Client: The target is a DUF1330 domain-containing protein from Polyangia.

Target sequence: MGAEGRQHVLLVGLQVTDEASYARYRAGMMPILLSHGGAFGHDFVVARVLKGDERINRVFTLLFPDRAARERFFADPQYRAVRAELFEPAVAATFILGELEATAG

Starting nanobody, numbered sequentially: QVQLVESGGGLVQSGDSLRLSCTASGRVSKILFNGWYRQAPGKRRELVADINYGGTTNYADSVKGRFTISRDNTKDTVYLQMNSLKPEDTAVYYCNATFEGSYRLYWGKGTQVTVSS

This is the structural model for those sequences.
């Protein structure tokens, strides 16, 4: 397996409260994310929280080629504008677990 | 299906130059990001250089002034010009890319660069 398994992975859980605004956020942020080398990995609507914070209803991973690309994306003024307009009104809670590494299994 | 193919690697002497190419093939849409990364044996993969759609470039400190990333959008090809090569530049070099309308970060299989003293 090439370099794909060594990407920086950010695991995120959200409490989405306005699905329409959140969908517009996803559409607006995607080209910006891609321009920094970022991408979505797994992306789930949570069917039921079995243990933990029951507010979480969306869980996904963001993939970046390195930490600097991740930092540039989140600092991008165009991204921050989309986030302020569309994400912040749509999301009541954000849980970022930080960087993840693949395990052998 | 998009594929990235690196070429231009090889064995060279300290002080030599090489030019790496990475060409996107298949059903290629607009390229939004290209990067070059390298991995030496026993080390973590590290950034070498990247370039976004607008042409803004970024370089690792260890290669600044010696390496230049550039892109030919008419050929869907990104280049890495490597001048004044050092043994420390020995690594497998990987290119990557994202494309408009895609959900993935794509990686090539890598090309070996070996710099002998």
């Amino acid at each position: 397996m090439g370099a794909e398994g060594r990407q920086h992975v950010l695991l995120v859980g959200l409490q989405v409260t306005d699905e329409a605004s959140y969908a517009r956020y996803r559409a607006g942020m995607m080209p910006i994310l891609l321009s920094h080398g970022g991408a979505f990995g797994h992306d789930f609507v949570v069917a039921r929280v079995l243990k933990g914070d029951e507010r979480i209803n969306r869980v996904f991973t963001l993939l970046f080629p390195d930490r600097a690309a991740r930092e540039r994306f989140f600092a991008d003024p165009q991204y921050r504008a989309v986030r302020a307009e569309l994400f912040e009104p749509a999301v009541a809670a954000t849980f970022i677990l930080g960087e993840l590494e693949a395990t052998a299994g | 299906q998009v594929q990235l193919v690196e070429s231009g690697g090889g064995l060279v002497q300290s002080g030599d130059s090489l030019r790496l190419s990475c060409t996107a093939s298949g059903r290629v849409s607009k390229i939004l990001f290209n990067g070059w990364y390298r991995q030496a044996p026993g080390k973590r993969r590290e950034l070498v250089a990247d370039i976004n759609y607008g042409g803004t470039t970024n370089y690792a400190d260890s290669v600044k002034g010696r390496f230049t990333i550039s892109r030919d959008n008419t050929k869907d090809t990104v280049y890495l010009q490597m001048n004044s090569l050092k043994p420390e530049d020995t690594a497998v070099y990987y290119c990557n890319a994202t494309f408009e309308g895609s959900y993935r970060l794509y990686w090539g299989k890598g090309t070996q660069v070996t710099v002998s003293s």

All structures and binding effects here are computer predictions rather than measurements.

The first variant combines T98H, G101E and L105W in the binder's CDR3. T98 hydrogen-bonds to the backbone of target L34 and contacts G37, G101 grazes target L34, and L105 rests on target P65. True or false: these mutations strengthen predicted binding.

Consultant: False; it gets much weaker, and no reliable pose emerges. Larger side chains may crowd the interface, but none can be singled out.

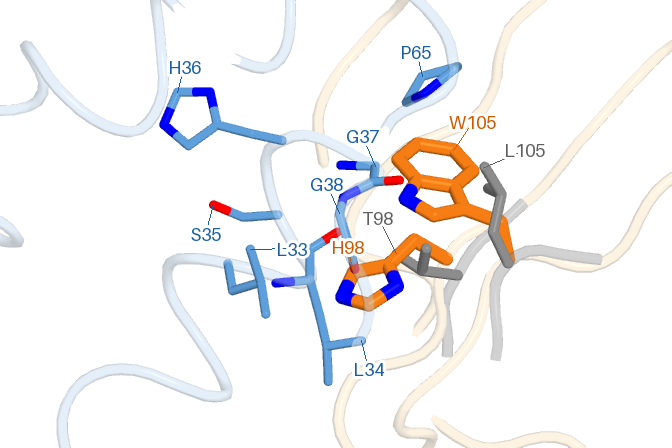
L105W and T98H overlaid on the parent's pose near target L34, G37 and P65, with old side chains gray, new ones orange and target residues blue. Dashes in these pictures mark polar contacts in a single prediction; the description keeps to bonds found in a majority of the models.

Client: Next come L32Y, Y103M and L105W. Binder L32, in CDR1, touches target L34, while Y103 and L105 meet target M30 and P65. Which is predicted to bind more tightly, this variant or the parent sequence?

Consultant: The parent sequence, by far. The variant has no dependable placement. Both variants so far share L105W, which makes it suspect without isolating it.

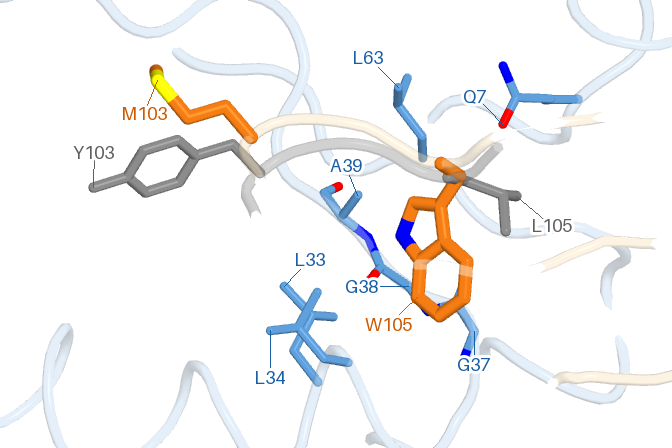
L105W and Y103M overlaid on the parent's pose near target L34, G37 and A39.

Client: Binder F33, in CDR1, lies against target S35, H36, G37 and P65, while F99 and S102 only brush target L34. Do F33Y, F99D and S102F together reduce predicted binding?

Consultant: No, they increase it, and this becomes the parent sequence. Y33 keeps target S35, H36 and G37, D99 remains peripheral, and F102 finds no lasting partner. Binder Y103 also gains target L34. Tyrosine preserves the ring at 33, but the contacts don't reveal which mutation helps.

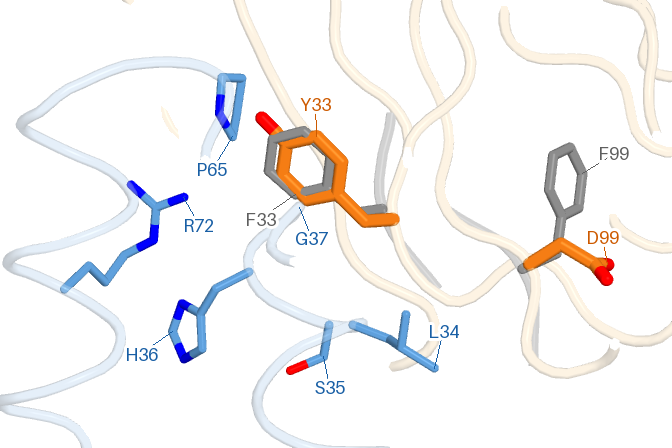
F33Y and F99D with target L34, S35, H36 and G37.

Client: Binder Y103 now covers target M30 and L34. True or false: Y103V strengthens predicted binding.

Consultant: True, binding is expected to improve, and V103 is carried forward. Valine retains target M30 and trades L34 for the strand residues A39 and F40. Binder Y37 gains a hydrogen bond to target D66, though L32 loses target P31. A smaller side chain probably settles closer to the strand.

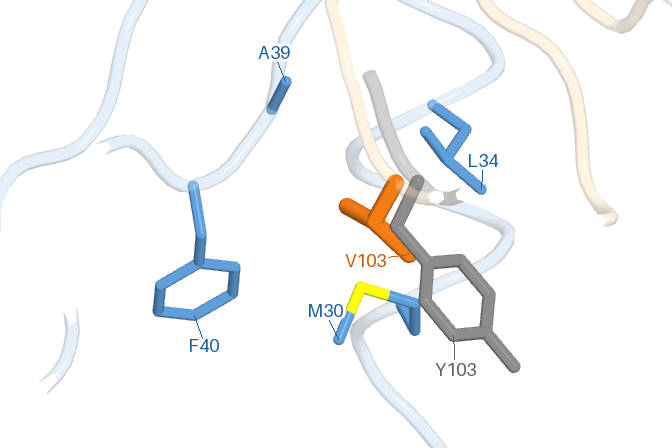
Y103V with target M30, L34, A39 and F40.

Client: Binder D99 only skims target L34. Which has tighter predicted binding, the D99F variant or the parent sequence?

Consultant: The parent sequence, by a wide margin. The restored phenylalanine hardly reaches the target either, but the pose shifts. Despite new hydrogen bonds to target G5 and R6, binder V103 loses target M30 and A39, and W107 loses target P65. Aspartate may help indirectly, through the shape of CDR3.

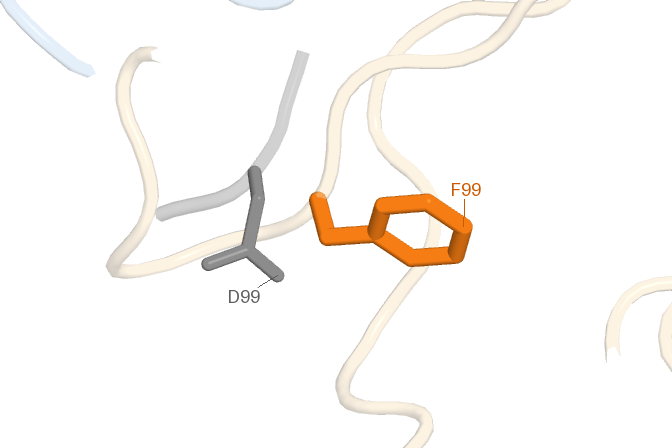
Close-up of D99F, with no target residue near enough to draw.

Client: Binder Y53, in CDR2, has no consistent contact with the target. Does Y53G reduce predicted binding?

Consultant: Yes, it does. Glycine makes no steady contact either, so the contacts don't explain the drop. It may make the loop too flexible.

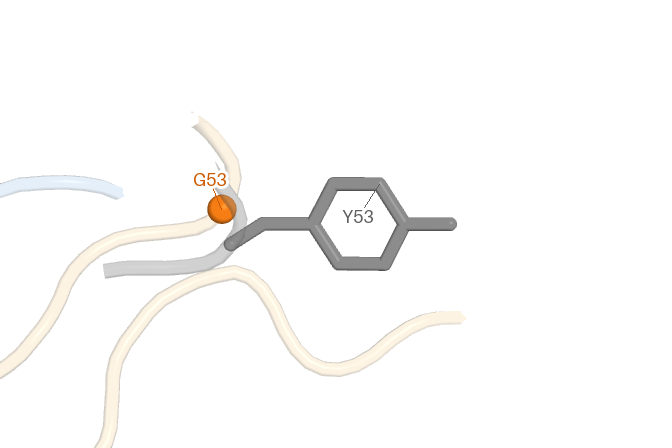
Close-up of Y53G, with no target residue in range.

Client: Binder L32 sits against L34 in a target helix. True or false: L32I strengthens predicted binding.

Consultant: False; the modelled binding gets far weaker. Isoleucine touches target L34 and S35, but binder Y33 loses target P65 and Y37 loses its hydrogen bond to target D66. Branching nearer the backbone may nudge the neighbouring contacts out of place.

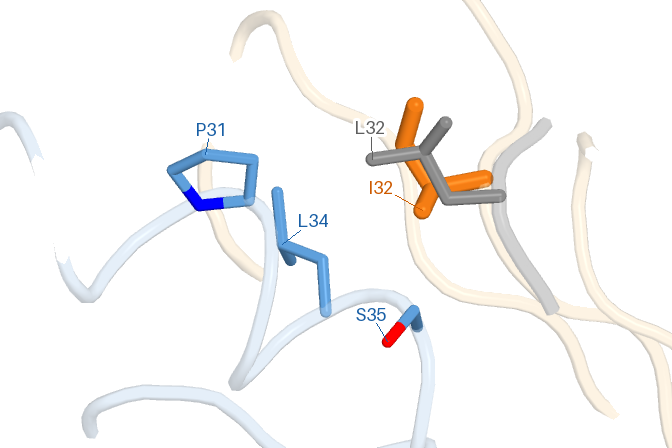
L32I with target P31, L34 and S35.

Client: Now take L32Y, Y33L and V103E. Binder L32 meets target L34, Y33 spans target S35 to G37 and P65, and V103 contacts target M30, A39 and F40. Is the variant or the parent sequence predicted to bind more tightly?

Consultant: The parent sequence, and the gap is large. No convincing complex forms in the prediction. A charge beside nonpolar target residues could be costly, but so could either CDR1 mutation.

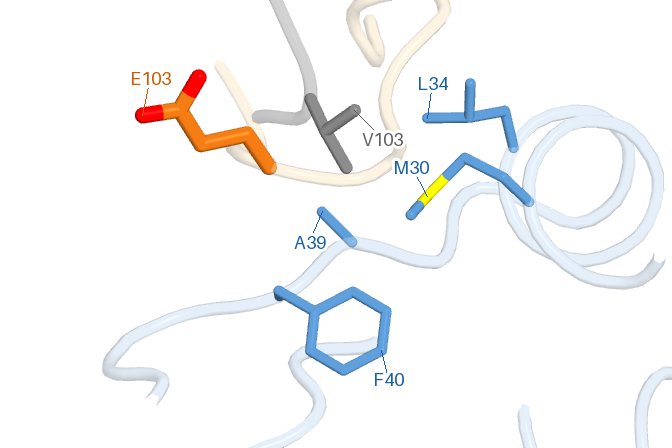
V103E overlaid on the parent's pose near target M30, A39 and F40.

Client: Binder T98 contacts target L34 and G37, with a hydrogen bond to the L34 backbone. Does T98R reduce predicted binding?

Consultant: Yes, sharply, leaving the pose uncertain. Threonine's short side chain places a hydroxyl right against the target backbone, and arginine is probably too long for that space.

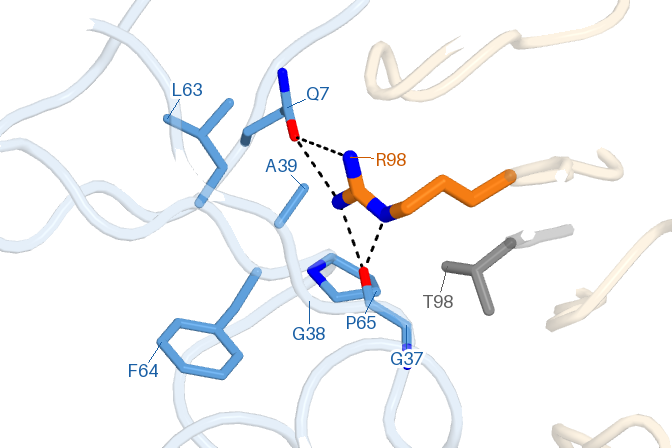
T98R with target Q7, G37, G38 and P65.

Client: Binder L32 leans on target L34, and D50, in CDR2, forms a salt bridge with target R72. True or false: L32M with D50W strengthens predicted binding.

Consultant: False; it falls steeply, with no trustworthy pose. Tryptophan cannot supply the negative charge that pairs with target R72. That is a plausible cause, although L32M may contribute.

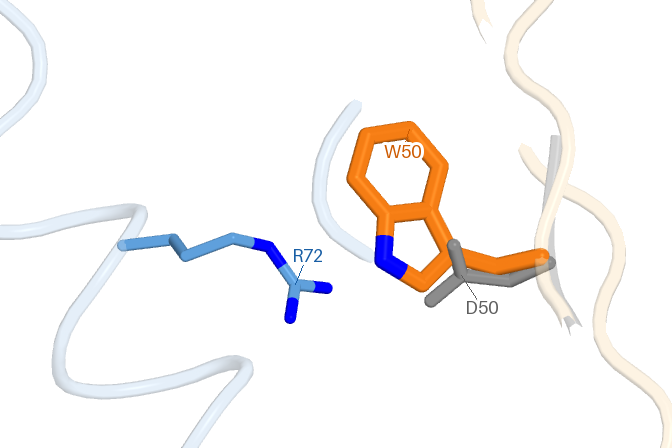
D50W overlaid on the parent's pose beside target R72.

Client: Binder Y33 lies across target S35, H36, G37 and P65. Compare Y33L alone with the parent sequence: which is expected to bind more tightly?

Consultant: The parent sequence, by a long way. The variant finds no settled position. This end of the target helix seems to need a flat ring, which leucine's hydrophobicity cannot replace.

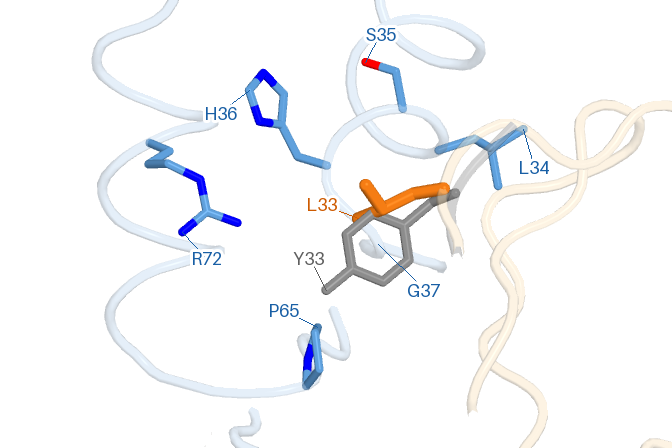
Y33L overlaid on the parent's pose near target S35, H36, G37 and P65.

Client: Binder L32 contacts target L34, N58 in CDR2 grazes target R72, and V103 meets target M30, A39 and F40. Do L32I, N58E and V103I together reduce predicted binding?

Consultant: Yes, greatly, and the placement is unreliable. L32I was already damaging alone and may account for this, so little can be said about the other mutations.

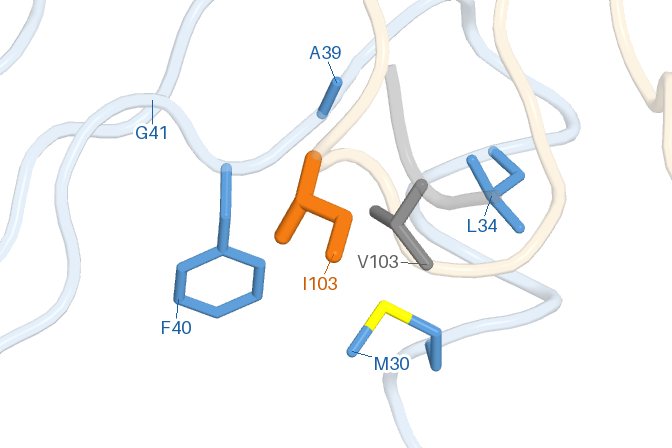
V103I overlaid on the parent's pose near target M30, A39 and F40.

Client: Binder V28, in CDR1, has no steady partner, while V103 rests on target M30, A39 and F40. True or false: V28I with V103N strengthens predicted binding.

Consultant: True, the modelled binding improves, making this the parent sequence. N103 keeps target M30 and F40 and hydrogen-bonds to the F40 backbone, while I28 has no lasting contact. Binder L32 gains target P31 and S35, though Y33 and W107 lose target P65 and R44 approaches the like-charged target R6. A small amide pairing with the strand's backbone is the likeliest benefit, but it isn't tested separately.

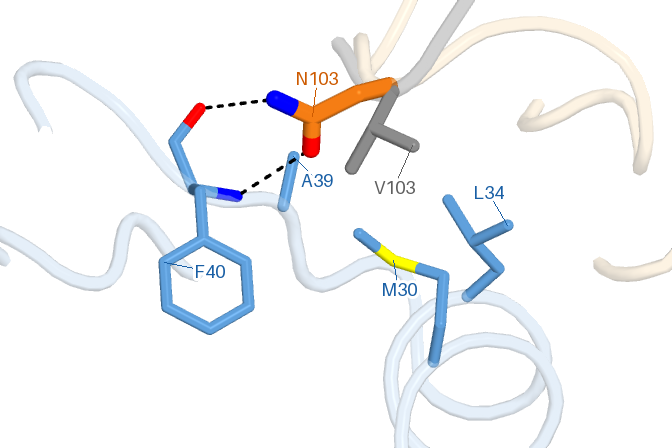
V103N with target M30, L34, A39 and F40.

Client: Binder Y33 covers target S35 to G37, and T98 hydrogen-bonds to the backbone of target L34. Which has tighter predicted binding, the Y33K and T98V variant or the parent sequence?

Consultant: The parent sequence, by far; the variant yields no credible pose. Lysine lacks the ring, and valine keeps threonine's shape without its hydroxyl. Either loss could be responsible.

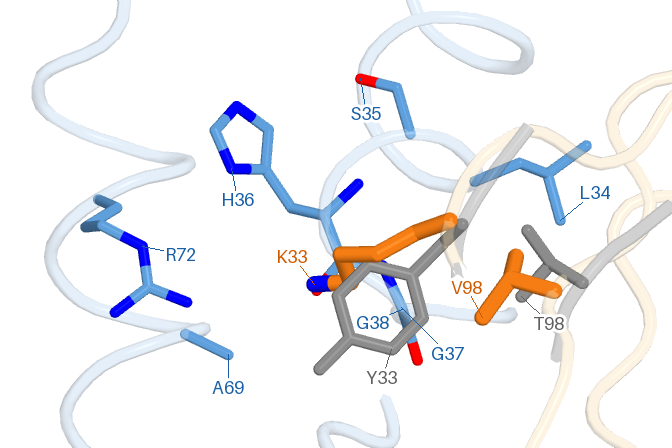
T98V and Y33K overlaid on the parent's pose near target L34, H36, G37 and R72.

Client: Binder Y53 still has no regular contact. Does Y53G reduce predicted binding in this parent sequence?

Consultant: Yes, again. G53 gains no partner. Binder W107 recovers target P65, but L32 loses target P31 and S35, and Y37 loses its hydrogen bond to target D66. Such distant changes suggest that tyrosine supports the binding loops indirectly.

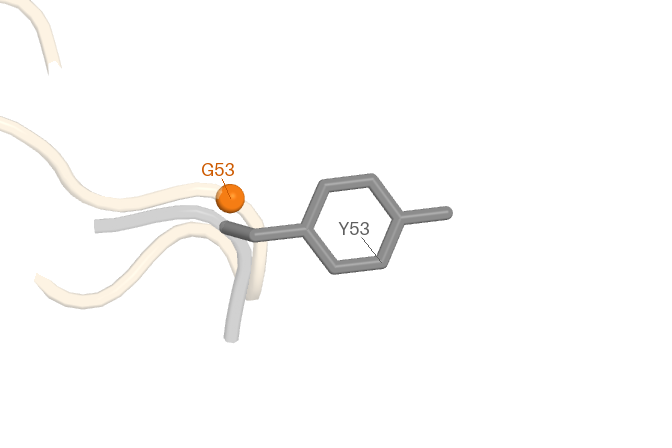
Close-up of Y53G, with no target residue close enough to show.

Client: In CDR3, binder N96 lightly touches target P65, and F102 brushes target L34. True or false: N96R with F102S strengthens predicted binding.

Consultant: False; binding is expected to be much weaker. R96 hydrogen-bonds to target Q7 and the G37 backbone and rests on P65, while S102 has no steady contact. Binder L105 gains target A39 and L63. However, binder Y37 and N103 lose their hydrogen bonds to target D66 and F40, and N58 leaves target R72. Arginine may displace better contacts than it makes, though F102S could also matter.

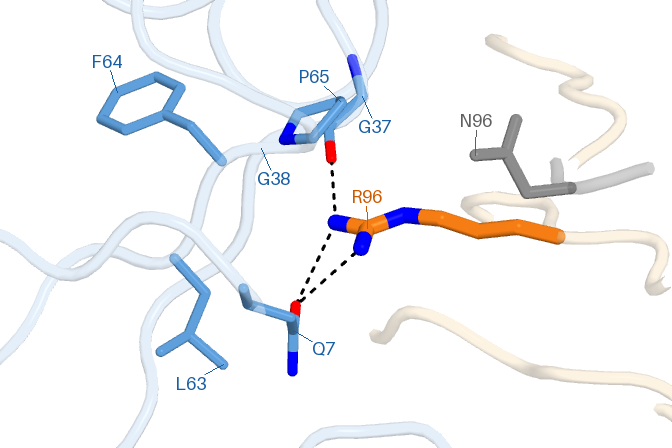
N96R with target Q7, G37, G38 and P65.

Client: Binder Y33 lies on target S35, H36 and G37. Which is predicted to bind more tightly, the Y33S variant or the parent sequence?

Consultant: The parent sequence, by a large margin, and the variant has no well-defined pose. Serine offers a hydroxyl without the ring, which again suggests that the broad aromatic surface matters.

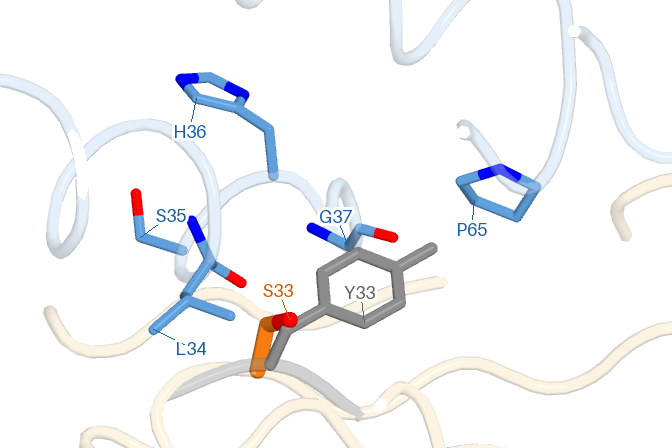
Y33S overlaid on the parent's pose near target S35, H36 and G37.

Client: Which design is best overall?

Consultant: The one carrying V28I, F33Y, F99D, S102F and Y103N. It is predicted to bind far better than the starting nanobody, with a confidently modelled interface.

Final sequence: QVQLVESGGGLVQSGDSLRLSCTASGRISKILYNGWYRQAPGKRRELVADINYGGTTNYADSVKGRFTISRDNTKDTVYLQMNSLKPEDTAVYYCNATDEGFNRLYWGKGTQVTVSS

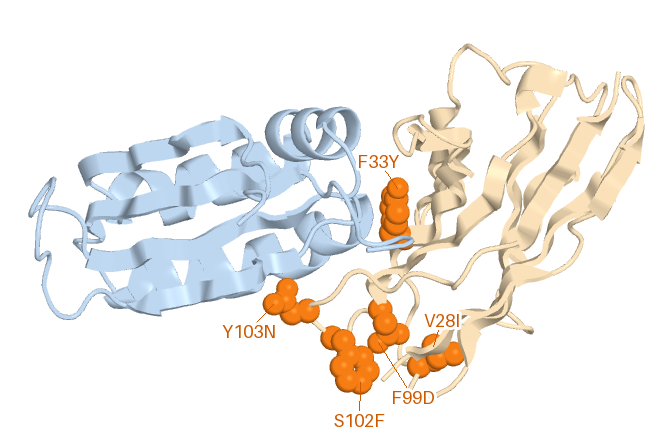
The final complex, with the target pale blue, the binder pale orange and side chains that differ from the start as orange spheres.

Client: What does this target want from a binder?

Consultant: The predictions favor a close fit around target M30 to F40. On the binder, that means leucine at 32 against the helix, an aromatic ring at 33 over target S35 to G37, and threonine at 98 bonding to the target L34 backbone. Position 103 appears to suit a compact side chain, with asparagine able to reach the target F40 backbone.

Around that core, the best design pairs binder D50 with target R72, Y37 with target D66 and R104 with target E4. Binder L105 rests on target G37 and P65, and framework R45, Y94 and W107 surround target A3.

The predictions also favor keeping binder Y53 and D99, despite their scant contact. They argue against isoleucine at 32, losing the ring at 33 and arginine at 98. Bulky replacements at 50, 96 and 105 also look risky, although they appear only alongside other mutations.